# Reshaping a minibinder against a RelE/ParE family toxin

Our starting design was a helical minibinder of 94 residues, resting its first two helices on a type II toxin-antitoxin system RelE/ParE family toxin from Mucilaginibacter sp.

Target: MAGRVILSAKAYADIDRIVEFNNNRNKSDIYSKKFIKSLYQQLKILENHKTVGIKIVEENIYVFIWDQYYIFYNLTGHDNVEISSIYHQKENVSR

Starting design: SKTKRLIKQAKFQIKILKKILKSIKKQVKKGDFNKKMTIKNLKSLIKDMEDFLDDLEEELKESSEGKEEIKSLIKEISKLLKEAKKLLKKVENM

Predicted starting complex, target first:
Amino acid sequence: MAGRVILSAKAYADIDRIVEFNNNRNKSDIYSKKFIKSLYQQLKILENHKTVGIKIVEENIYVFIWDQYYIFYNLTGHDNVEISSIYHQKENVSR
Amino acid sequence: SKTKRLIKQAKFQIKILKKILKSIKKQVKKGDFNKKMTIKNLKSLIKDMEDFLDDLEEELKESSEGKEEIKSLIKEISKLLKEAKKLLKKVENM
């Protein structure tokens, strides 16, 4: 089996922030549940196709773009994918 | 303030866009790229930049502060958008 996708502490915090934002804005957990489901589908893509993102050589990091989400990740030892951060292009704007 | 948060986000986004476009240009110049994925990524970046420009232009009309900085950010993102569209056409013809 190839390596796994590992979420960093920063990535978990980013996910929590996005979930809280969606819950508060929509007064419902429907959109945050859809976000989590869709995110896990994208993480599965990264697990199976580790170089699908754009490599930023100067910073030795990859970025995967999905639905205005920017998922930053590294390739670590044993073919693992570490998600370092996640943000939405409009998250600070839509507040 | 909303204006200050938008300015901060725009500066962050511009920094990321510059790095991504530089990397794509380098990969295309070397011939070391996936055409289909590069087209997809450039189209996503273009859409993202167009959406961000709409937000900045709306804020420029409504804001009582930071107008000069917003104008500067609009110019900078518009330049990146033009670069991305040019690169997309180049890749599509390869």

Binder residues Ile16, Ile20, Ile24 and Leu45 covered a largely hydrophobic surface on the target's strands. Beside them, binder Gln9, Gln13 and Asp48 formed hydrogen bonds around target Tyr70, Tyr87 and Gln89, with salt bridges at the edges.

In each round, a script made replacements in the best binder so far, the current lead. Every structure and outcome here was computed, and none was measured in a laboratory.

## Round 1: p.Arg5Tyr and p.Ser23Val

Binder Arg5 lay against target Arg95, while binder Ser23 grazed target Lys55, Ile56 and Val57. Predicted binding was greatly reduced. The variant could not be placed reliably on the target, so no contacts explain the loss.

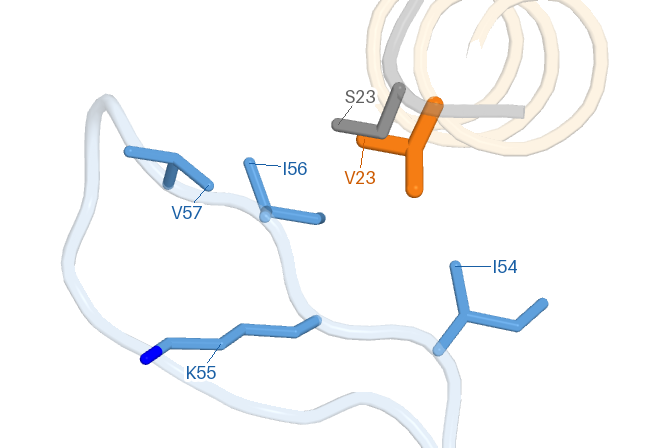
Here is p.Ser23Val near target Lys55, Ile56 and Val57, with the old side chain gray, the new one orange and target residues blue. Throughout, dashed lines are the polar contacts of just the one model drawn; some don't hold up in repeat predictions, and the text doesn't count them.

## Round 2: p.Ile16Phe and p.Asp48Asn

Binder Ile16 nestled among target Tyr70, Phe72 and Tyr87, and binder Asp48 hydrogen-bonded to target Tyr70 and Gln89. Predicted binding was essentially unchanged, and the lead stayed. Both new residues kept those contacts, which may explain the tolerance. Asn48 added a bond to the target's Asp67 backbone, but binder Gln13 lost its bond to target Tyr70.

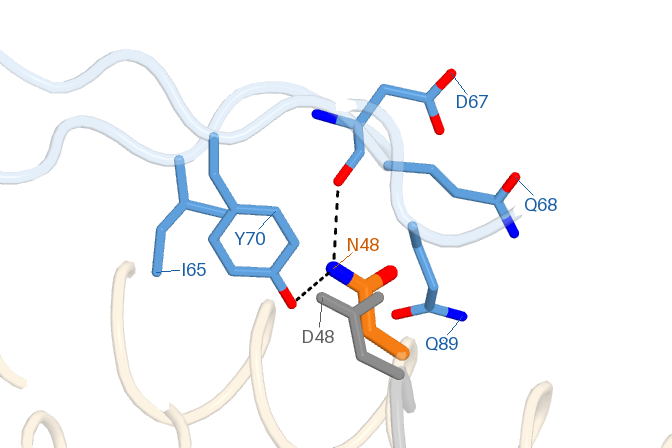
We see p.Asp48Asn with target Asp67, Tyr70 and Gln89.

## Round 3: p.Lys2Gln and p.Met49Gln

Binder Lys2 only brushed target Val93, and binder Met49 had no consistent partner. This pair gave a much poorer predicted binder. Gln49 gained a hydrogen bond to target Tyr70, but the binder's first helix lost packing against target Val93 and a bond to target Tyr87. The added bond may have come at the expense of the existing fit.

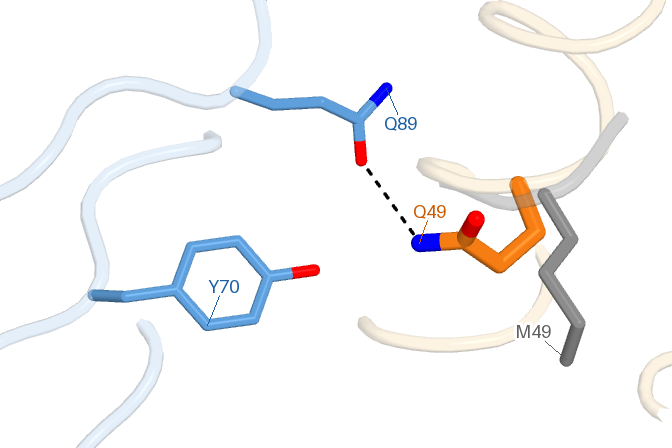
This is p.Met49Gln beside target Tyr70 and Gln89.

## Round 4: p.Gln13Val and p.Asp51Thr

Binder Gln13 hydrogen-bonded to target Tyr70, Tyr87 and Gln89, and binder Asp51 to target Gln68. The variant was inferior by the score. Valine, lacking a polar side chain, merely rested against Gln89, and threonine hardly reached Gln68. Lost hydrogen bonding at either site could account for the decline.

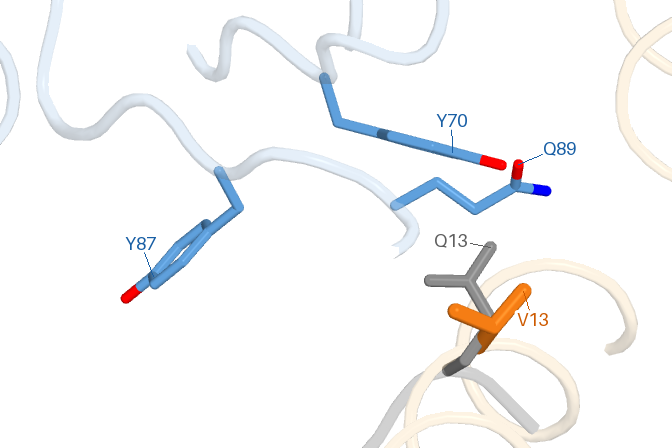
Target Tyr70, Tyr87 and Gln89 appear around p.Gln13Val.

## Round 5: p.Ile16Trp and p.Ile20Tyr

Binder Ile16 sat in the target's aromatic cluster, and binder Ile20 touched target Ile54, Val63 and Tyr70. Predicted binding was sharply reduced, and no dependable arrangement emerged. Since phenylalanine had been tolerated at position 16, the larger tryptophan, the ring at position 20, or both may have crowded the interface.

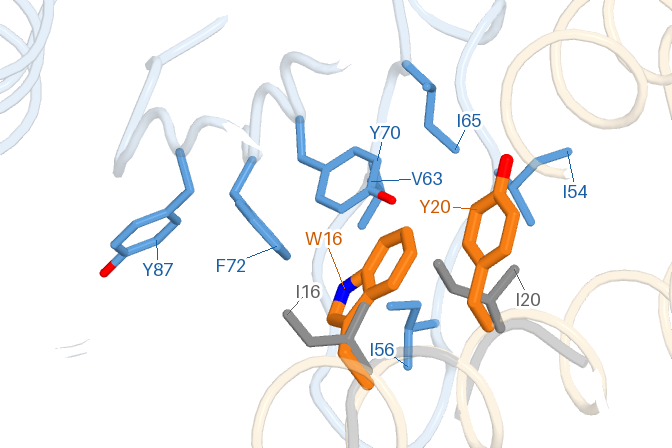
Both p.Ile20Tyr and p.Ile16Trp appear with target Ile54, Val63, Tyr70, Phe72 and Tyr87.

## Round 6: p.Lys19Phe and p.Phe52Thr

Binder Lys19 formed a salt bridge with target Glu59, while binder Phe52 leaned on target Gln89. The result was a poorer predicted binder. Phe19 could not keep the bridge, and although Thr52 hydrogen-bonded to Gln89, binder Gln13 lost its bonds to target Tyr70 and Tyr87. The losses apparently outweighed the gain.

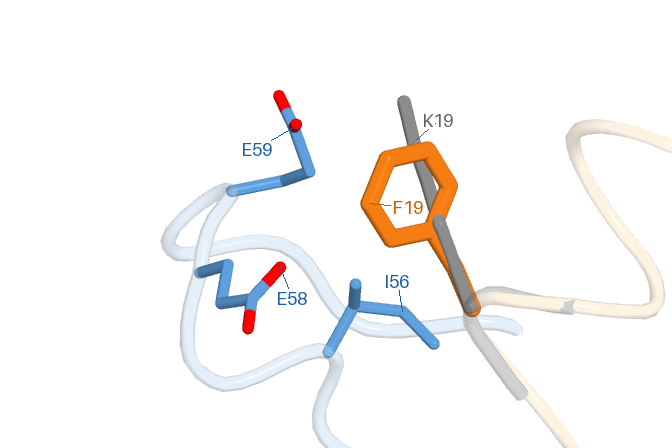
Here p.Lys19Phe is drawn with target Ile56, Glu58 and Glu59.

## Round 7: p.Phe12Lys and p.Ile24Leu

Binder Phe12 touched target Tyr87, and binder Ile24 touched target Ile54. Predicted binding was greatly improved, and both replacements entered the current lead.

Lys12 still lay against Tyr87 and added a salt bridge to target Glu91. Lysine plausibly suited this spot because its hydrocarbon stem can cover a ring while its charged tip reaches an acid. Leu24 kept the Ile54 contact, and binder Asp48 gained packing against target Gln68. Neither replacement was tried alone, so we cannot divide the credit.

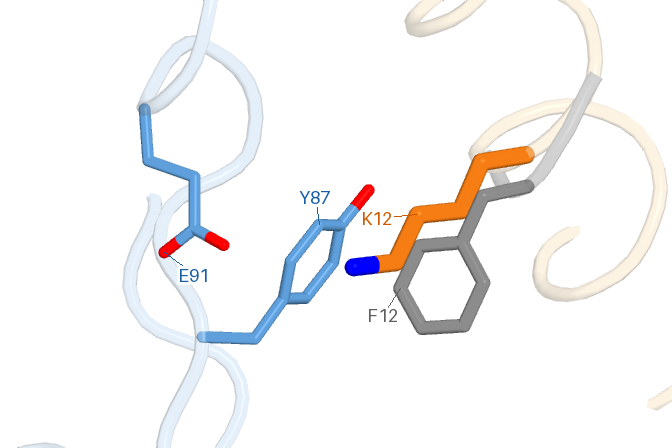
We see p.Phe12Lys with target Tyr87 and Glu91.

## Round 8: p.Leu24Phe and p.Asp48Gln

Binder Leu24 covered target Ile54, while binder Asp48 touched target Gln68 and bonded to Tyr70 and Gln89. The variant was far inferior by the score, with no trustworthy placement. Both side chains had grown, whereas the earlier leucine and asparagine had preserved size, so crowding is a possible cause.

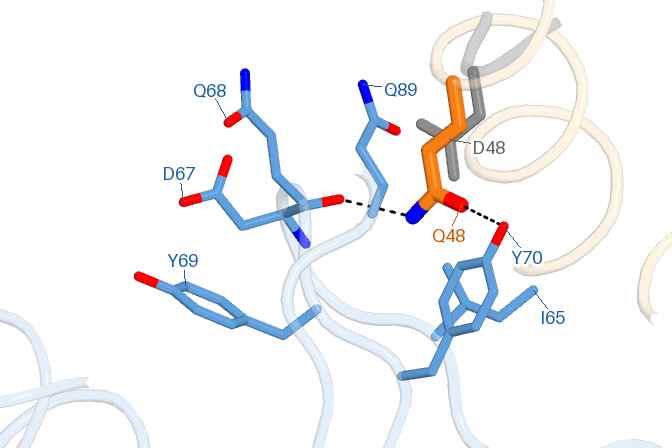
This is p.Asp48Gln among target Gln68, Tyr70 and Gln89.

## Round 9: p.Ser23Asp and p.Met49Arg

Binder Ser23 skimmed target Lys55 through Val57, and binder Met49 now just reached target Gln89. Predicted binding was greatly reduced. The complex was too uncertain to read contacts from, though placing charges where water is partly excluded may have been costly.

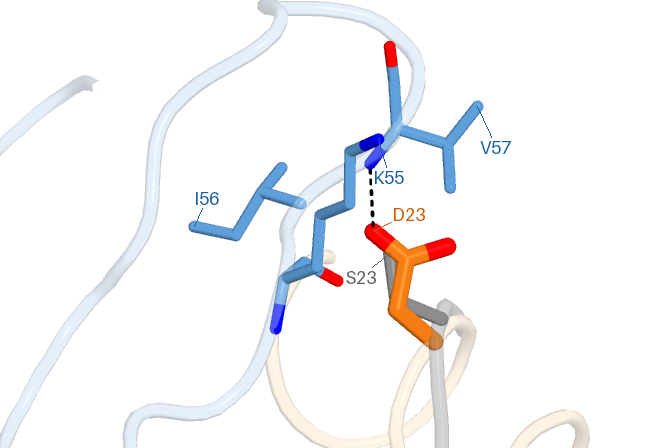
Target Lys55, Ile56 and Val57 appear beside p.Ser23Asp.

## Round 10: p.Gln13Asp and p.Asp55Tyr

Binder Gln13 linked target Tyr70, Tyr87 and Gln89, and binder Asp55 paired with target Lys90. The outcome was a much poorer predicted binder. Asp13 kept only the Tyr87 hydrogen bond, and Tyr55 traded the salt bridge for contact with target Val93. Binder Gln9 also let go of target Gln89, suggesting wider disruption of the polar network.

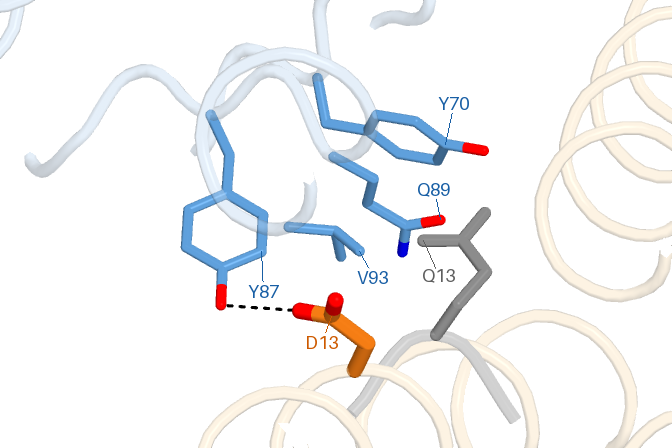
Here is p.Gln13Asp with target Tyr70, Tyr87, Gln89 and Val93.

## Round 11: p.Lys2Tyr and p.Asn41Asp

Binder Lys2 had no lasting target contact, while binder Asn41 rested on target Ile54. This variant was superior by the score and became the current lead.

Tyr2 lay along target Val93, Ser94 and Arg95 and hydrogen-bonded to Arg95, while Asp41 kept the Ile54 contact. Binder Gln9 exchanged its bond to target Asn92 for one to the His88 backbone. Tyrosine's broad ring may have helped hold the target's terminal loop, though its effect was not separated from that of Asp41.

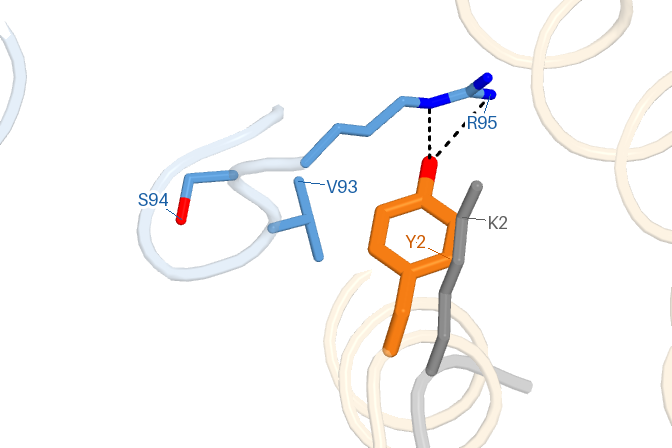
We see p.Lys2Tyr beside target Val93, Ser94 and Arg95.

## Round 12: p.Gln13Asp and p.Met37Arg

Binder Gln13 still bonded to target Tyr70, Tyr87 and Gln89, and binder Met37 touched target Val52. Predicted binding was reduced. Arg37 shifted to target Phe64 and the Ile65 backbone, while Asp13 again retained only the Tyr87 bond. Aspartate is shorter than glutamine and lacks its amide donor, which probably limited its bridging.

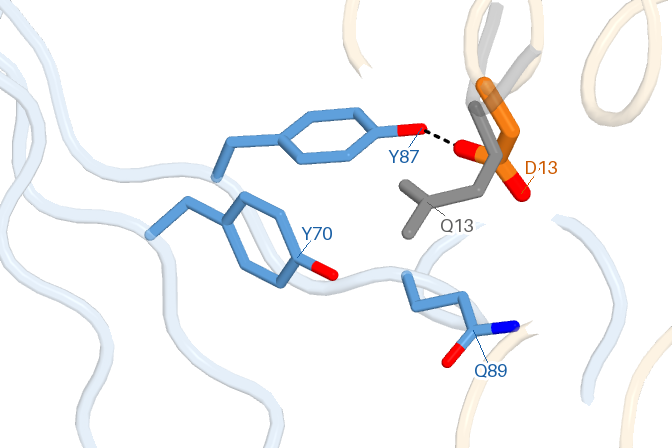
Target Tyr70, Tyr87 and Gln89 are drawn with p.Gln13Asp.

## Round 13: p.Gln9His and p.Lys19Arg

Binder Gln9 now hydrogen-bonded to target Tyr87 and the backbone of His88, Gln89 and Glu91, while binder Lys19 paired with target Glu59. The variant was inferior by the score. Arg19 preserved the salt bridge, but His9 missed His88. Binder Lys12 lost its bridge and binder Gln13 lost bonds too, perhaps because the rigid ring shifted the target's loop.

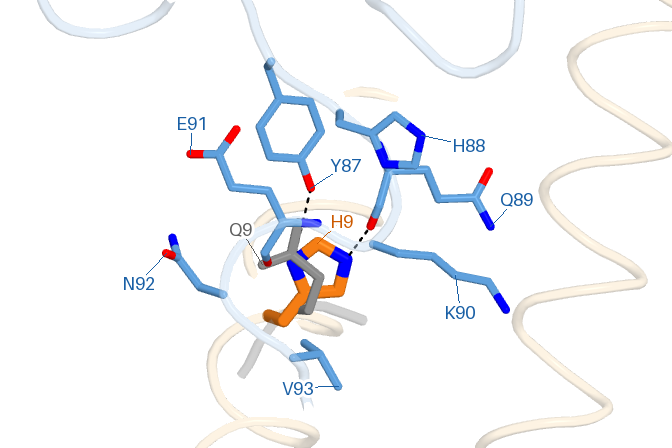
This is p.Gln9His along target Tyr87 through Val93.

## Round 14: p.Gln9Asn and p.Leu17Phe

Binder Gln9 gripped that same loop, whereas binder Leu17 only grazed target Tyr70. Predicted binding was sharply reduced. Asn9 merely touched target Asn92, and Phe17 added little contact. Asparagine offers the same amide on a shorter arm, so reach seems to have mattered.

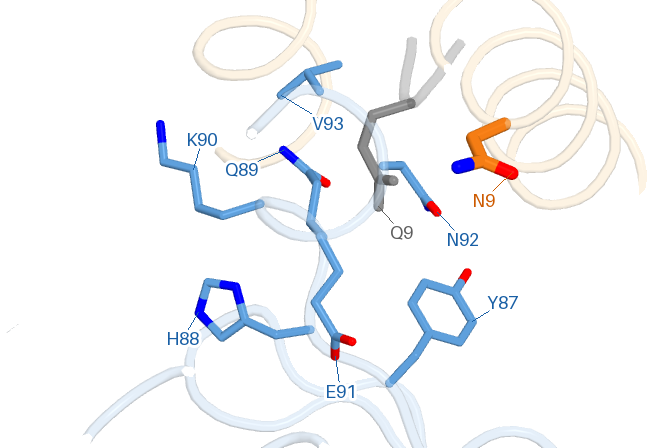
Here is p.Gln9Asn with target Tyr87 through Val93.

## Round 15: p.Gln9Thr and p.Asp55Tyr

Binder Gln9 bonded to the target loop's backbone, and binder Asp55 paired with target Lys90. The result was a far poorer predicted binder. Thr9 touched only target Val93, while Tyr55 lay against Lys90 and Val93. Packing apparently could not make up for the missing hydrogen bonds and charge pairing.

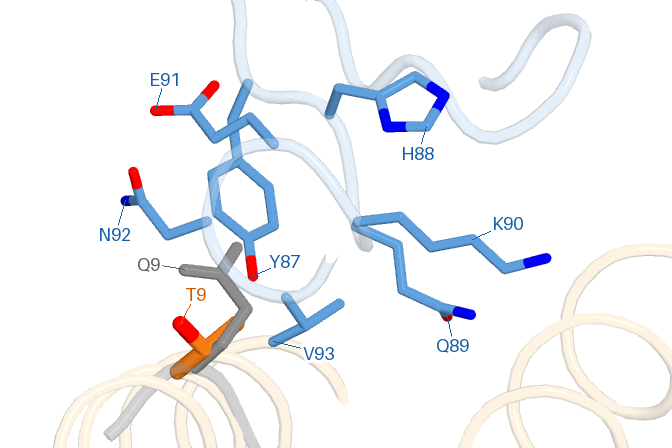
Target Tyr87 through Val93 appear alongside p.Gln9Thr.

## Round 16: p.Gln9Lys and p.Ser44Ala

Binder Gln9 held target Tyr87 and the adjoining loop, while binder Ser44 brushed target Ile65. Predicted binding was reduced. Ala44 brushed Ile65 much as serine had. Lys9 retained bonds to target Tyr87, His88 and Glu91 but not Gln89, and binder Lys12 lost its salt bridge. The neighboring positive charges may have interfered with each other.

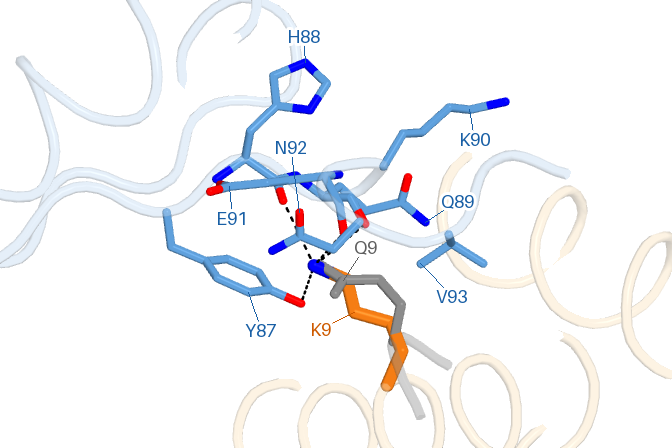
We see p.Gln9Lys with target Tyr87 through Val93.

## The final design: p.Lys2Tyr, p.Phe12Lys, p.Ile24Leu and p.Asn41Asp

The best design came from round 11 and included the replacements from round 7. It was a far better predicted binder than the start, with a confidently modelled interface.

Final design: SYTKRLIKQAKKQIKILKKILKSLKKQVKKGDFNKKMTIKDLKSLIKDMEDFLDDLEEELKESSEGKEEIKSLIKEISKLLKEAKKLLKKVENM

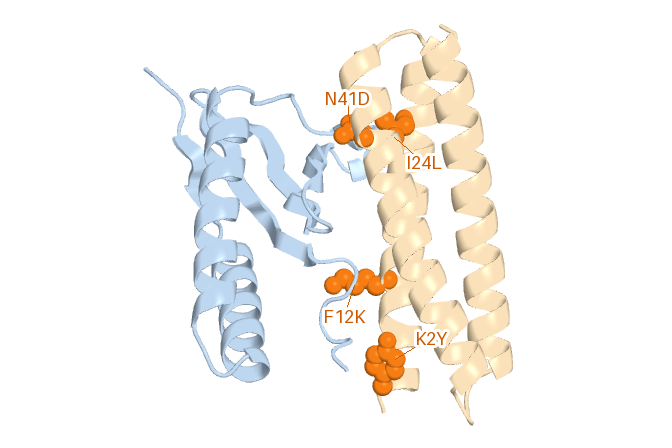
The whole complex shows the target in pale blue and the binder in pale orange, with side chains that differ from the start as orange spheres.

So what does this target want? Because replacements came in pairs, single-position preferences remain inferences. The predictions favored glutamine at binder positions 9 and 13, with the reach and hydrogen bonding to engage target Tyr70, Tyr87 and the following loop. Nearby, binder position 48 accepted aspartate or asparagine.

Over the target's strands, they favored moderately sized hydrophobic side chains, namely binder Ile16, Ile20 and Leu24, with phenylalanine tolerated at 16. Around the edge, they favored complementary charges, with binder Lys12, Lys19 and Asp55 facing target Glu91, Glu59 and Lys90, respectively. They also favored binder Tyr2 along the target's tail.

The predictions argued against shortening either glutamine, adding bulky rings at binder positions 20 and 24, introducing charges at 23 and 49, and trading salt bridges for aromatic contacts.